# Tuning a minibinder against a Pseudomonas DUF2247 protein

The target is a DUF2247 family protein from *Pseudomonas citronellolis*, possibly just one domain of it.

Target sequence: MVLDGGFCFSEAPWLGWGDIAYGLEHGFLSPVGVVEYAVEGLSAESPVEEYELACMTGDDASDVRECVGRLAASSAQDIEEAKKSWIFLIFLWVFNNKNKYRDPLGVLRSCMRILIIQSLLLL

The site is mostly helical. It includes a hydrophobic face around target Phe91, Phe95 and Met112, a patch at target Pro13 and Trp14, and a stretch from target Val39 to Cys55. The binder has 64 residues and three helices.

Starting binder: LKEWLEFTAQAGFSEDPYEIIADAIIDGKKRKANAPKLLKARGHLSRKDNSKAIKKFKKKHGLK

Structure prediction before any mutation:
Amino acid sequence: MVLDGGFCFSEAPWLGWGDIAYGLEHGFLSPVGVVEYAVEGLSAESPVEEYELACMTGDDASDVRECVGRLAASSAQDIEEAKKSWIFLIFLWVFNNKNKYRDPLGVLRSCMRILIIQSLLLL
Amino acid sequence: LKEWLEFTAQAGFSEDPYEIIADAIIDGKKRKANAPKLLKARGHLSRKDNSKAIKKFKKKHGLK
């Protein structure tokens, strides 16, 4: 399930680039969604790399992945915090759009298996 | 919040997965409530101002 980047910024502007990289890797955001998140999130404190990312298009998928990788590598990453943030976003997306799904509870179950059950199996 | 947790409960997760999801939902709600202060502290720009900043950046660095 792919979420809109604008939705992700609107509902969870605290996401770090490690969190965004996690979502991109697991297919919760597309490269276009990452660019949308970058555009929405620009601030006075944004580094040059965030501006470069915001200038990309959907045709720059490999460049987007490389740029996000560099941004994520410059900060500490907590995978469990990333999972928690994506659980919230996926829940909220399904809840807000439940009338658009034939089986919204089934969709929720399927997405949460990726985030929760696969992690538990590695322990 | 009640509606969110009730909807999650209807999905029928086991106790441990349910607690993980419920904790994430509660934490997300708290963080979102604090988001306006976070954005203000960072000097977050409007969508219109961000578009201008991106245009200016492109010109400064010779991008299309």

All structures and outcomes here come from prediction rather than measurement, and real binding may differ. Each design mutates the running best and is compared with it. Residues belong to the binder unless labelled as the target's.

## Design 1

Q: Does Asn50Thr leave predicted binding unchanged?

A: No, it goes up. In helix 3, Asn50 hydrogen-bonds to the backbone of target Val39 and Glu40. Threonine gives up those bonds and rests against target Val39, keeping the contact with target Leu42. Its methyl group probably suits these nonpolar neighbours. This becomes the running best.

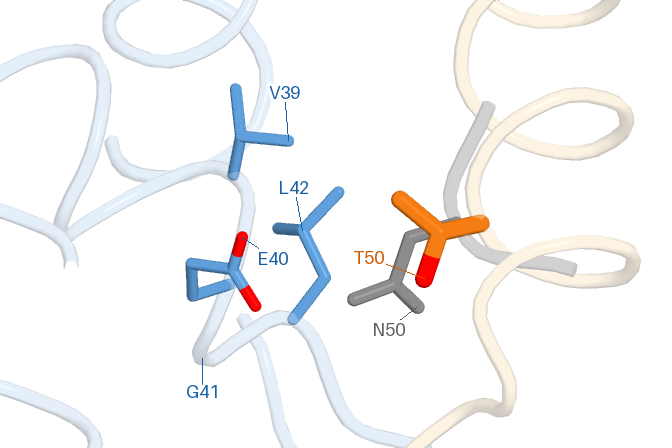
Asn50Thr beside target Val39, Glu40 and Leu42, with the old side chain gray, the new one orange and target residues blue. Throughout, dashed lines are the polar contacts of just the one model drawn; the description keeps to bonds found in a majority of the models.

## Design 2

Q: Would the Arg31Ile and Lys32Asn variant be predicted to bind more weakly or more strongly?

A: Much more weakly. In helix 2, Arg31 lies against target Trp14 and forms a salt bridge with target Glu81, while Lys32 pairs with target Glu11. The variant cannot be placed reliably, plausibly because neither replacement offers these glutamates a positive charge.

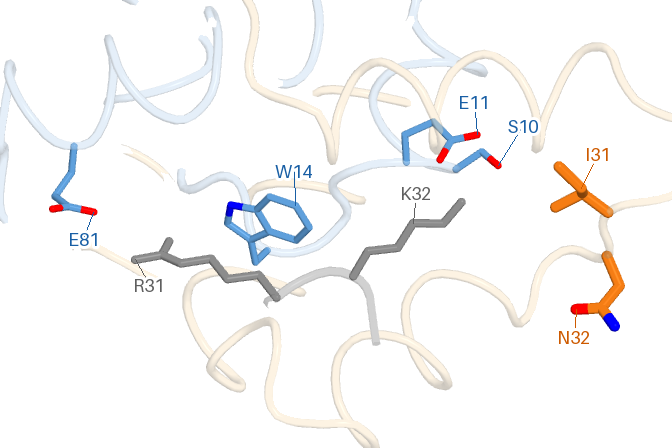
Arg31Ile and Lys32Asn laid onto the earlier design's pose, near target Glu11, Trp14 and Glu81.

## Design 3

Q: Do Pro17Gln and Leu45Ile reduce the computed affinity?

A: Yes, they do. Pro17 in helix 2 only grazes target Ile116, and glutamine makes fuller contact. In the loop, Ile45 keeps leucine's backbone hydrogen bond to target Leu42. Elsewhere, Phe7 loses target Phe91 while Thr8 and Ile21 gain it. The contacts do not clearly explain the decline.

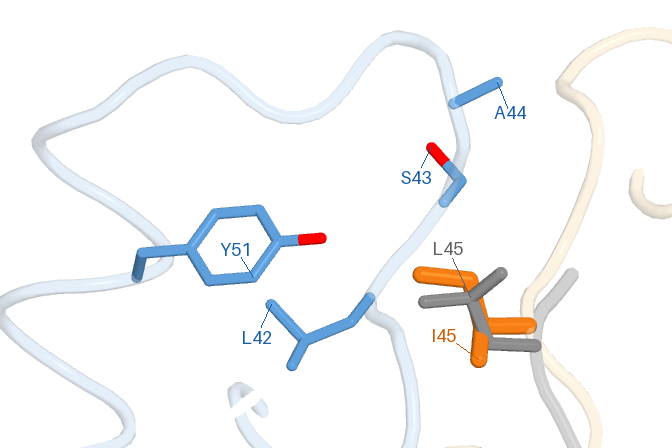
Leu45Ile beside target Leu42, Ser43 and Ala44.

## Design 4

Q: Will Ile21Gln and Leu38Ile let the binder engage more strongly in the model?

A: No, far less strongly. Ile21 in helix 2 nestles among target Ile87, Met112 and Ile116. Glutamine trades target Ile87 for Phe91 and brings a polar amide into greasy surroundings. Further along the helix, Ile38 loses leucine's contact with target Trp14. Either change could be costly.

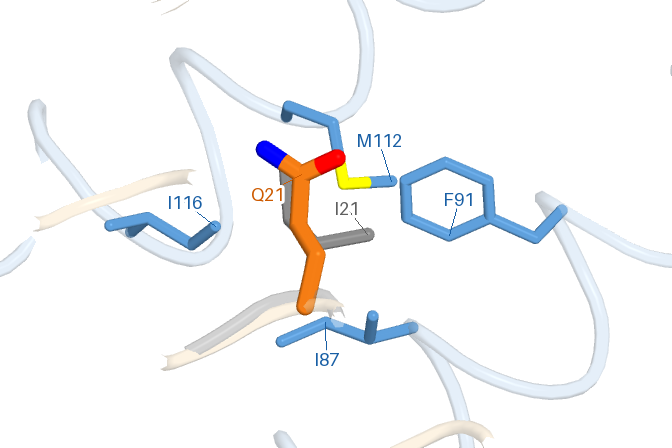
Ile21Gln among target Ile87, Phe91, Met112 and Ile116.

## Design 5

Q: What do Ala11Arg and Pro17Phe do to predicted binding?

A: They weaken it. Arg11 in helix 1 touches target Leu105 but lacks alanine's backbone hydrogen bond to target Arg109. Phe17 spreads over target Arg113, Ile116 and Ile117, while Phe7 slips off target Phe91 and Val94. The added bulk may unsettle helix 1.

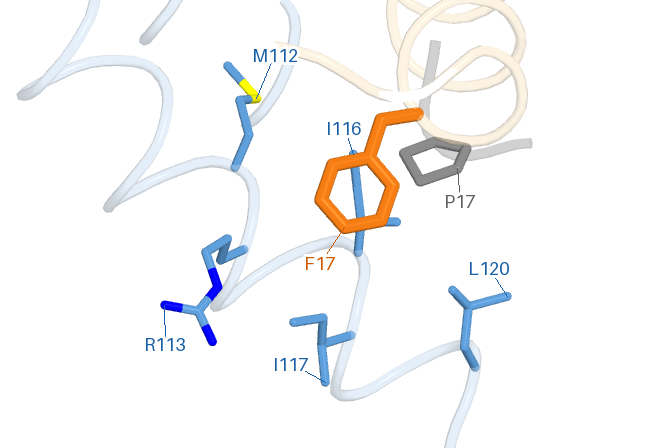
Pro17Phe near target Arg113, Ile116 and Ile117.

## Design 6

Q: With Trp4Pro and Phe7Leu, is the binder expected to hold on as well as before?

A: Yes, and even better. Both helix 1 side chains shrink: Pro4 keeps target Phe95 but leaves Phe91 and Leu92, and Leu7 releases target Lys98 and Leu105. Elsewhere, Ile21 gains target Phe91 and Arg42 gains a backbone hydrogen bond to target Ser43. Smaller residues may let the binder seat better. Both mutations join the running best.

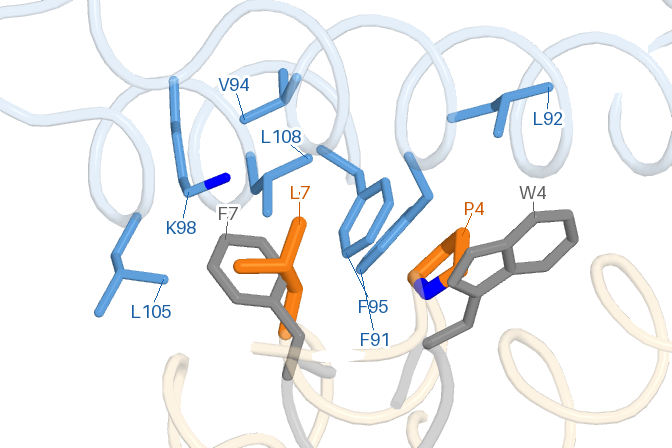
Trp4Pro and Phe7Leu against target Phe91, Val94 and Phe95.

## Design 7

Q: Do Asp16Glu and Pro17Glu leave modelled binding unchanged?

A: No, it goes down. Neither acid at position 16 makes lasting contact with the target. Pro17, which now lies against target Leu120 and Leu121, gives way to a glutamate touching target Ile116. A charge probably fits this nonpolar spot poorly, despite a new salt bridge between Asp23 and target Lys84.

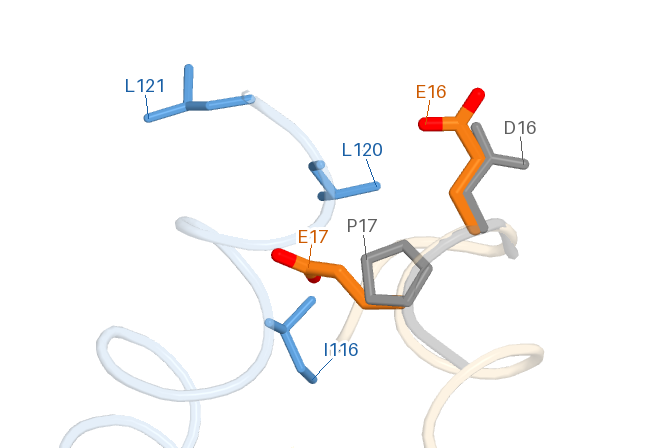
Asp16Glu and Pro17Glu near target Ile116, Leu120 and Leu121.

## Design 8

Q: Would the Asp16Glu and Ala41Ser variant be predicted to bind more weakly or more strongly?

A: Probably neither; it is roughly equal. Glu16 reaches target Leu120, and Ser41 in helix 2 only brushes target Glu45, as alanine does. With Asp16Glu apparently tolerated, Pro17Glu is the likelier cause of the previous decline. The running best stays as it is.

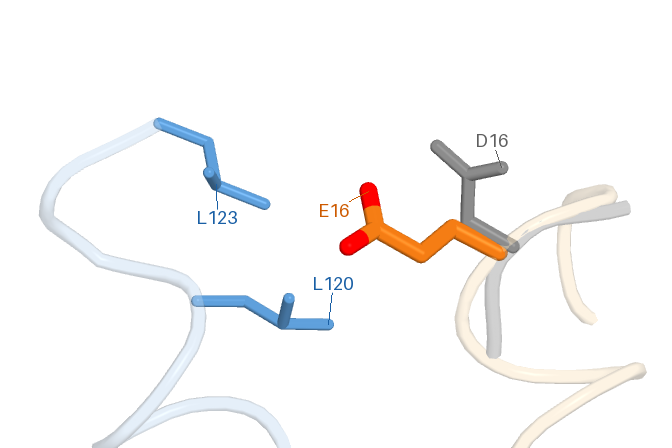
Asp16Glu near target Leu120 and Leu123.

## Design 9

Q: Do Pro4Leu and Leu38Ile reduce the predicted affinity?

A: Yes, sharply. Leu4 adds target Leu92 to proline's contact with target Phe95. Ile38 again misses target Trp14, and Arg42 loses its hydrogen bonds to target Pro13 and Ser43. Isoleucine branches closer to the backbone than leucine and may not reach the ring, though losing proline could also contribute.

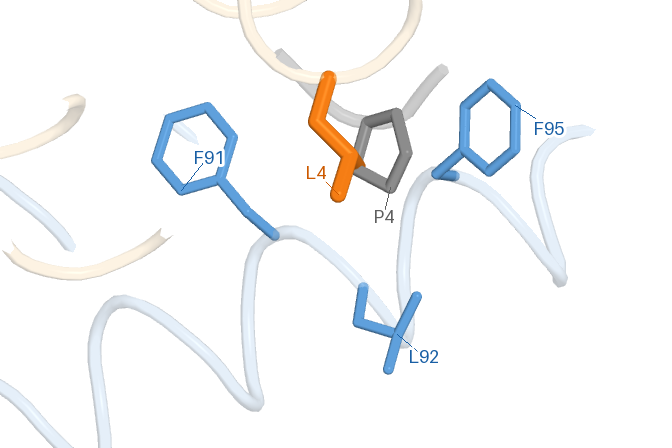
Pro4Leu beside target Phe91, Leu92 and Phe95.

## Design 10

Q: Will Lys58Ala let the binder engage more strongly in the model?

A: No, less strongly. Lys58 in helix 3 lies against target Cys55, which alanine hardly reaches. The long hydrocarbon stem of lysine seems to provide useful packing, and a new contact between Ile54 and target Ala54 does not make up for it.

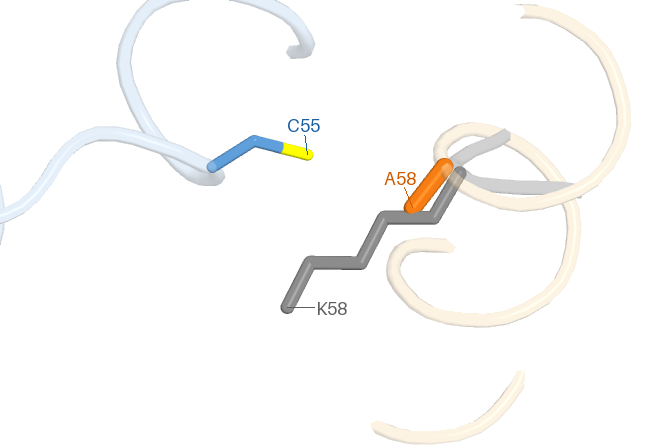
Lys58Ala next to target Cys55.

## Design 11

Q: What consequence do Leu1Glu and Ile21Glu have for computed binding?

A: It becomes much weaker. At the binder's tip, Glu1 loses leucine's contact with target Phe95. Glu21 stays beside target Ile87 and Met112 but loses target Phe91 and Ile116. Burying a carboxylate is generally expensive, which fits the result with glutamine here, though neither is tested alone.

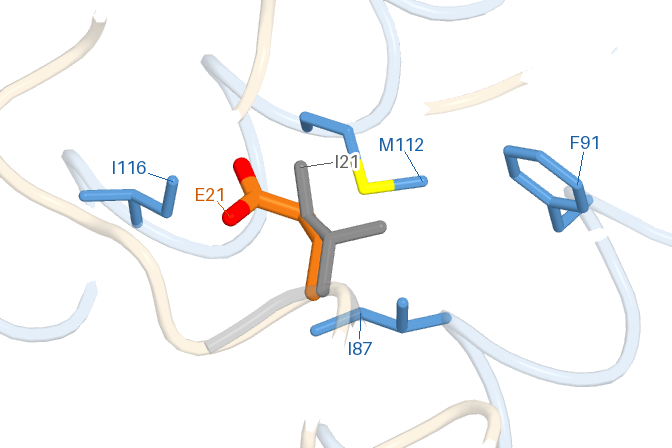
Ile21Glu among target Ile87, Phe91, Met112 and Ile116.

## Design 12

Q: With Leu7Phe and Thr8Leu, is the binder expected to hold on as well as before?

A: Yes, and better. The restored Phe7 keeps leucine's contacts and extends to target Lys98, Pro104 and Leu105. Leu8 settles against target Phe91, which threonine only skims, and Pro4 reaches that ring too. Together they probably cover the hydrophobic face more fully. This becomes the running best.

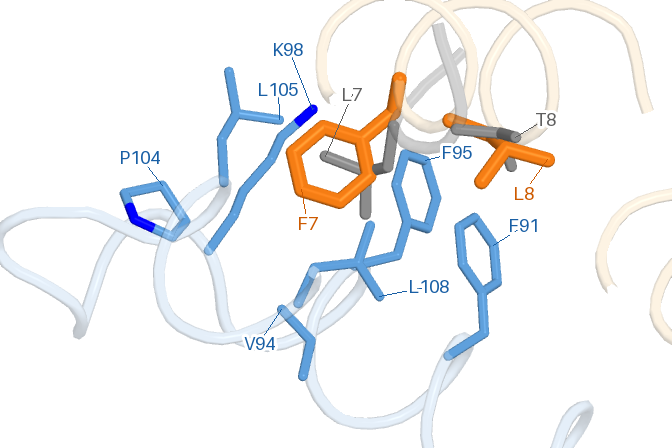
Leu7Phe and Thr8Leu near target Phe91, Phe95, Lys98 and Leu105.

## Design 13

Q: Does Pro4Thr leave predicted binding unchanged?

A: No, it falls steeply. Thr4 keeps target Phe91 but loses Phe95, and Phe7 pulls away from target Val94, Phe95 and Lys98. This lone mutation shows that position 4 matters. Proline's rigid ring may shape the start of helix 1 so that its neighbours fit.

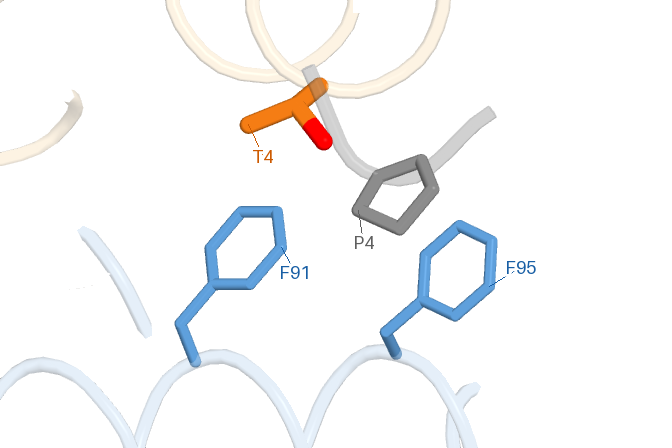
Pro4Thr beside target Phe91 and Phe95.

## Design 14

Q: Would the Phe7Leu and Ala35Asn variant be predicted to bind more weakly or more strongly?

A: Much more weakly. Leu7 loses target Phe91, Lys98 and Pro104. In helix 2, Asn35 keeps alanine's contact with target Pro13, adds target Trp14 and hydrogen-bonds to the backbone of target Glu11. However, Arg42 and Gly43 lose backbone bonds to target Ser43 and Ala44. Leu7 appears in an earlier running best, so crowding at position 35 may share the blame.

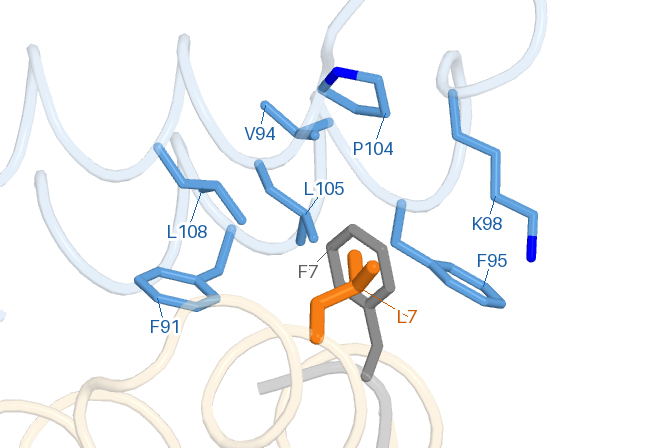
Phe7Leu near target Phe91, Lys98 and Pro104.

## Design 15

Q: Do Ala35Trp and Leu45Trp reduce the modelled affinity?

A: Yes, greatly. Trp35 adds contact with target Trp14, but Leu38 loses it. Trp45 extends to target Ala44 and Tyr51, yet the backbone hydrogen bonds from position 45 to target Leu42 and from Gly43 to target Ala44 disappear. The large rings probably push the paired loops apart.

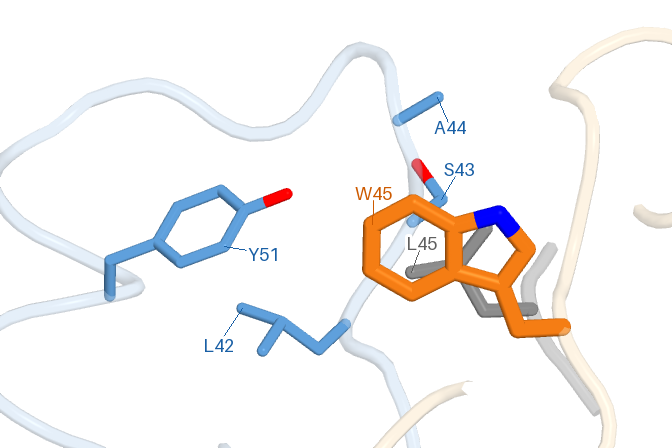
Leu45Trp beside target Leu42, Ala44 and Tyr51.

## Design 16

Q: Will Pro4Trp and Thr50Asn let the binder engage more strongly in the model?

A: No, far less strongly. Both restore starting residues. Trp4 adds target Phe88 and Leu92, and Asn50 hydrogen-bonds to the backbone of target Val39, Glu40 and Leu42. Meanwhile, Phe7 loses target Pro104 and Ala53 loses target Tyr51. The result agrees with earlier designs favoring proline and threonine here.

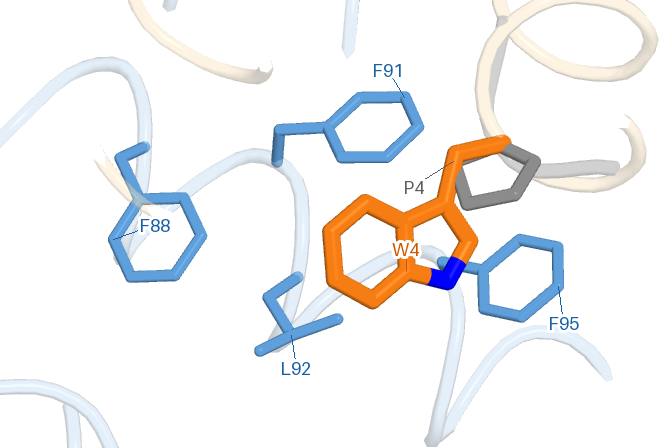
Pro4Trp against target Phe88, Phe91, Leu92 and Phe95.

## What this target wants

The best overall is design 12, which carries Trp4Pro, Thr8Leu and Asn50Thr. It has a confidently modelled interface and is predicted to bind far better than the starting binder.

Final binder: LKEPLEFLAQAGFSEDPYEIIADAIIDGKKRKANAPKLLKARGHLSRKDTSKAIKKFKKKHGLK

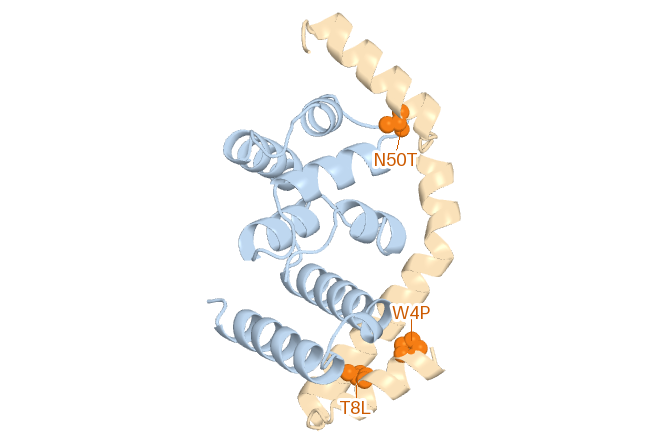
The final complex, with the target pale blue, the binder pale orange and side chains that differ from the start as orange spheres.

On the hydrophobic face around target Phe91 and Phe95, the predictions favor rigid Pro4 with aromatic Phe7 and aliphatic Leu8, plus nonpolar Ile21 by target Met112. In helix 3, they favor compact Thr50 by target Val39 and Leu42, and long Lys58 over target Cys55.

Paired mutations give less certain support to positive charges at 31 and 32 facing target Glu81 and Glu11, small Ala35 against target Pro13, and Leu38 against target Trp14. The best design also keeps the backbone hydrogen bonds from Gly43 and Leu45 to the target's loop.

The predictions argue against replacing Pro4 or Pro17, placing polar or charged groups at 21, using isoleucine at 38, and adding bulk at 35 or 45. Extra contact at a mutated residue is a poor guide, since it often comes with losses elsewhere in the interface.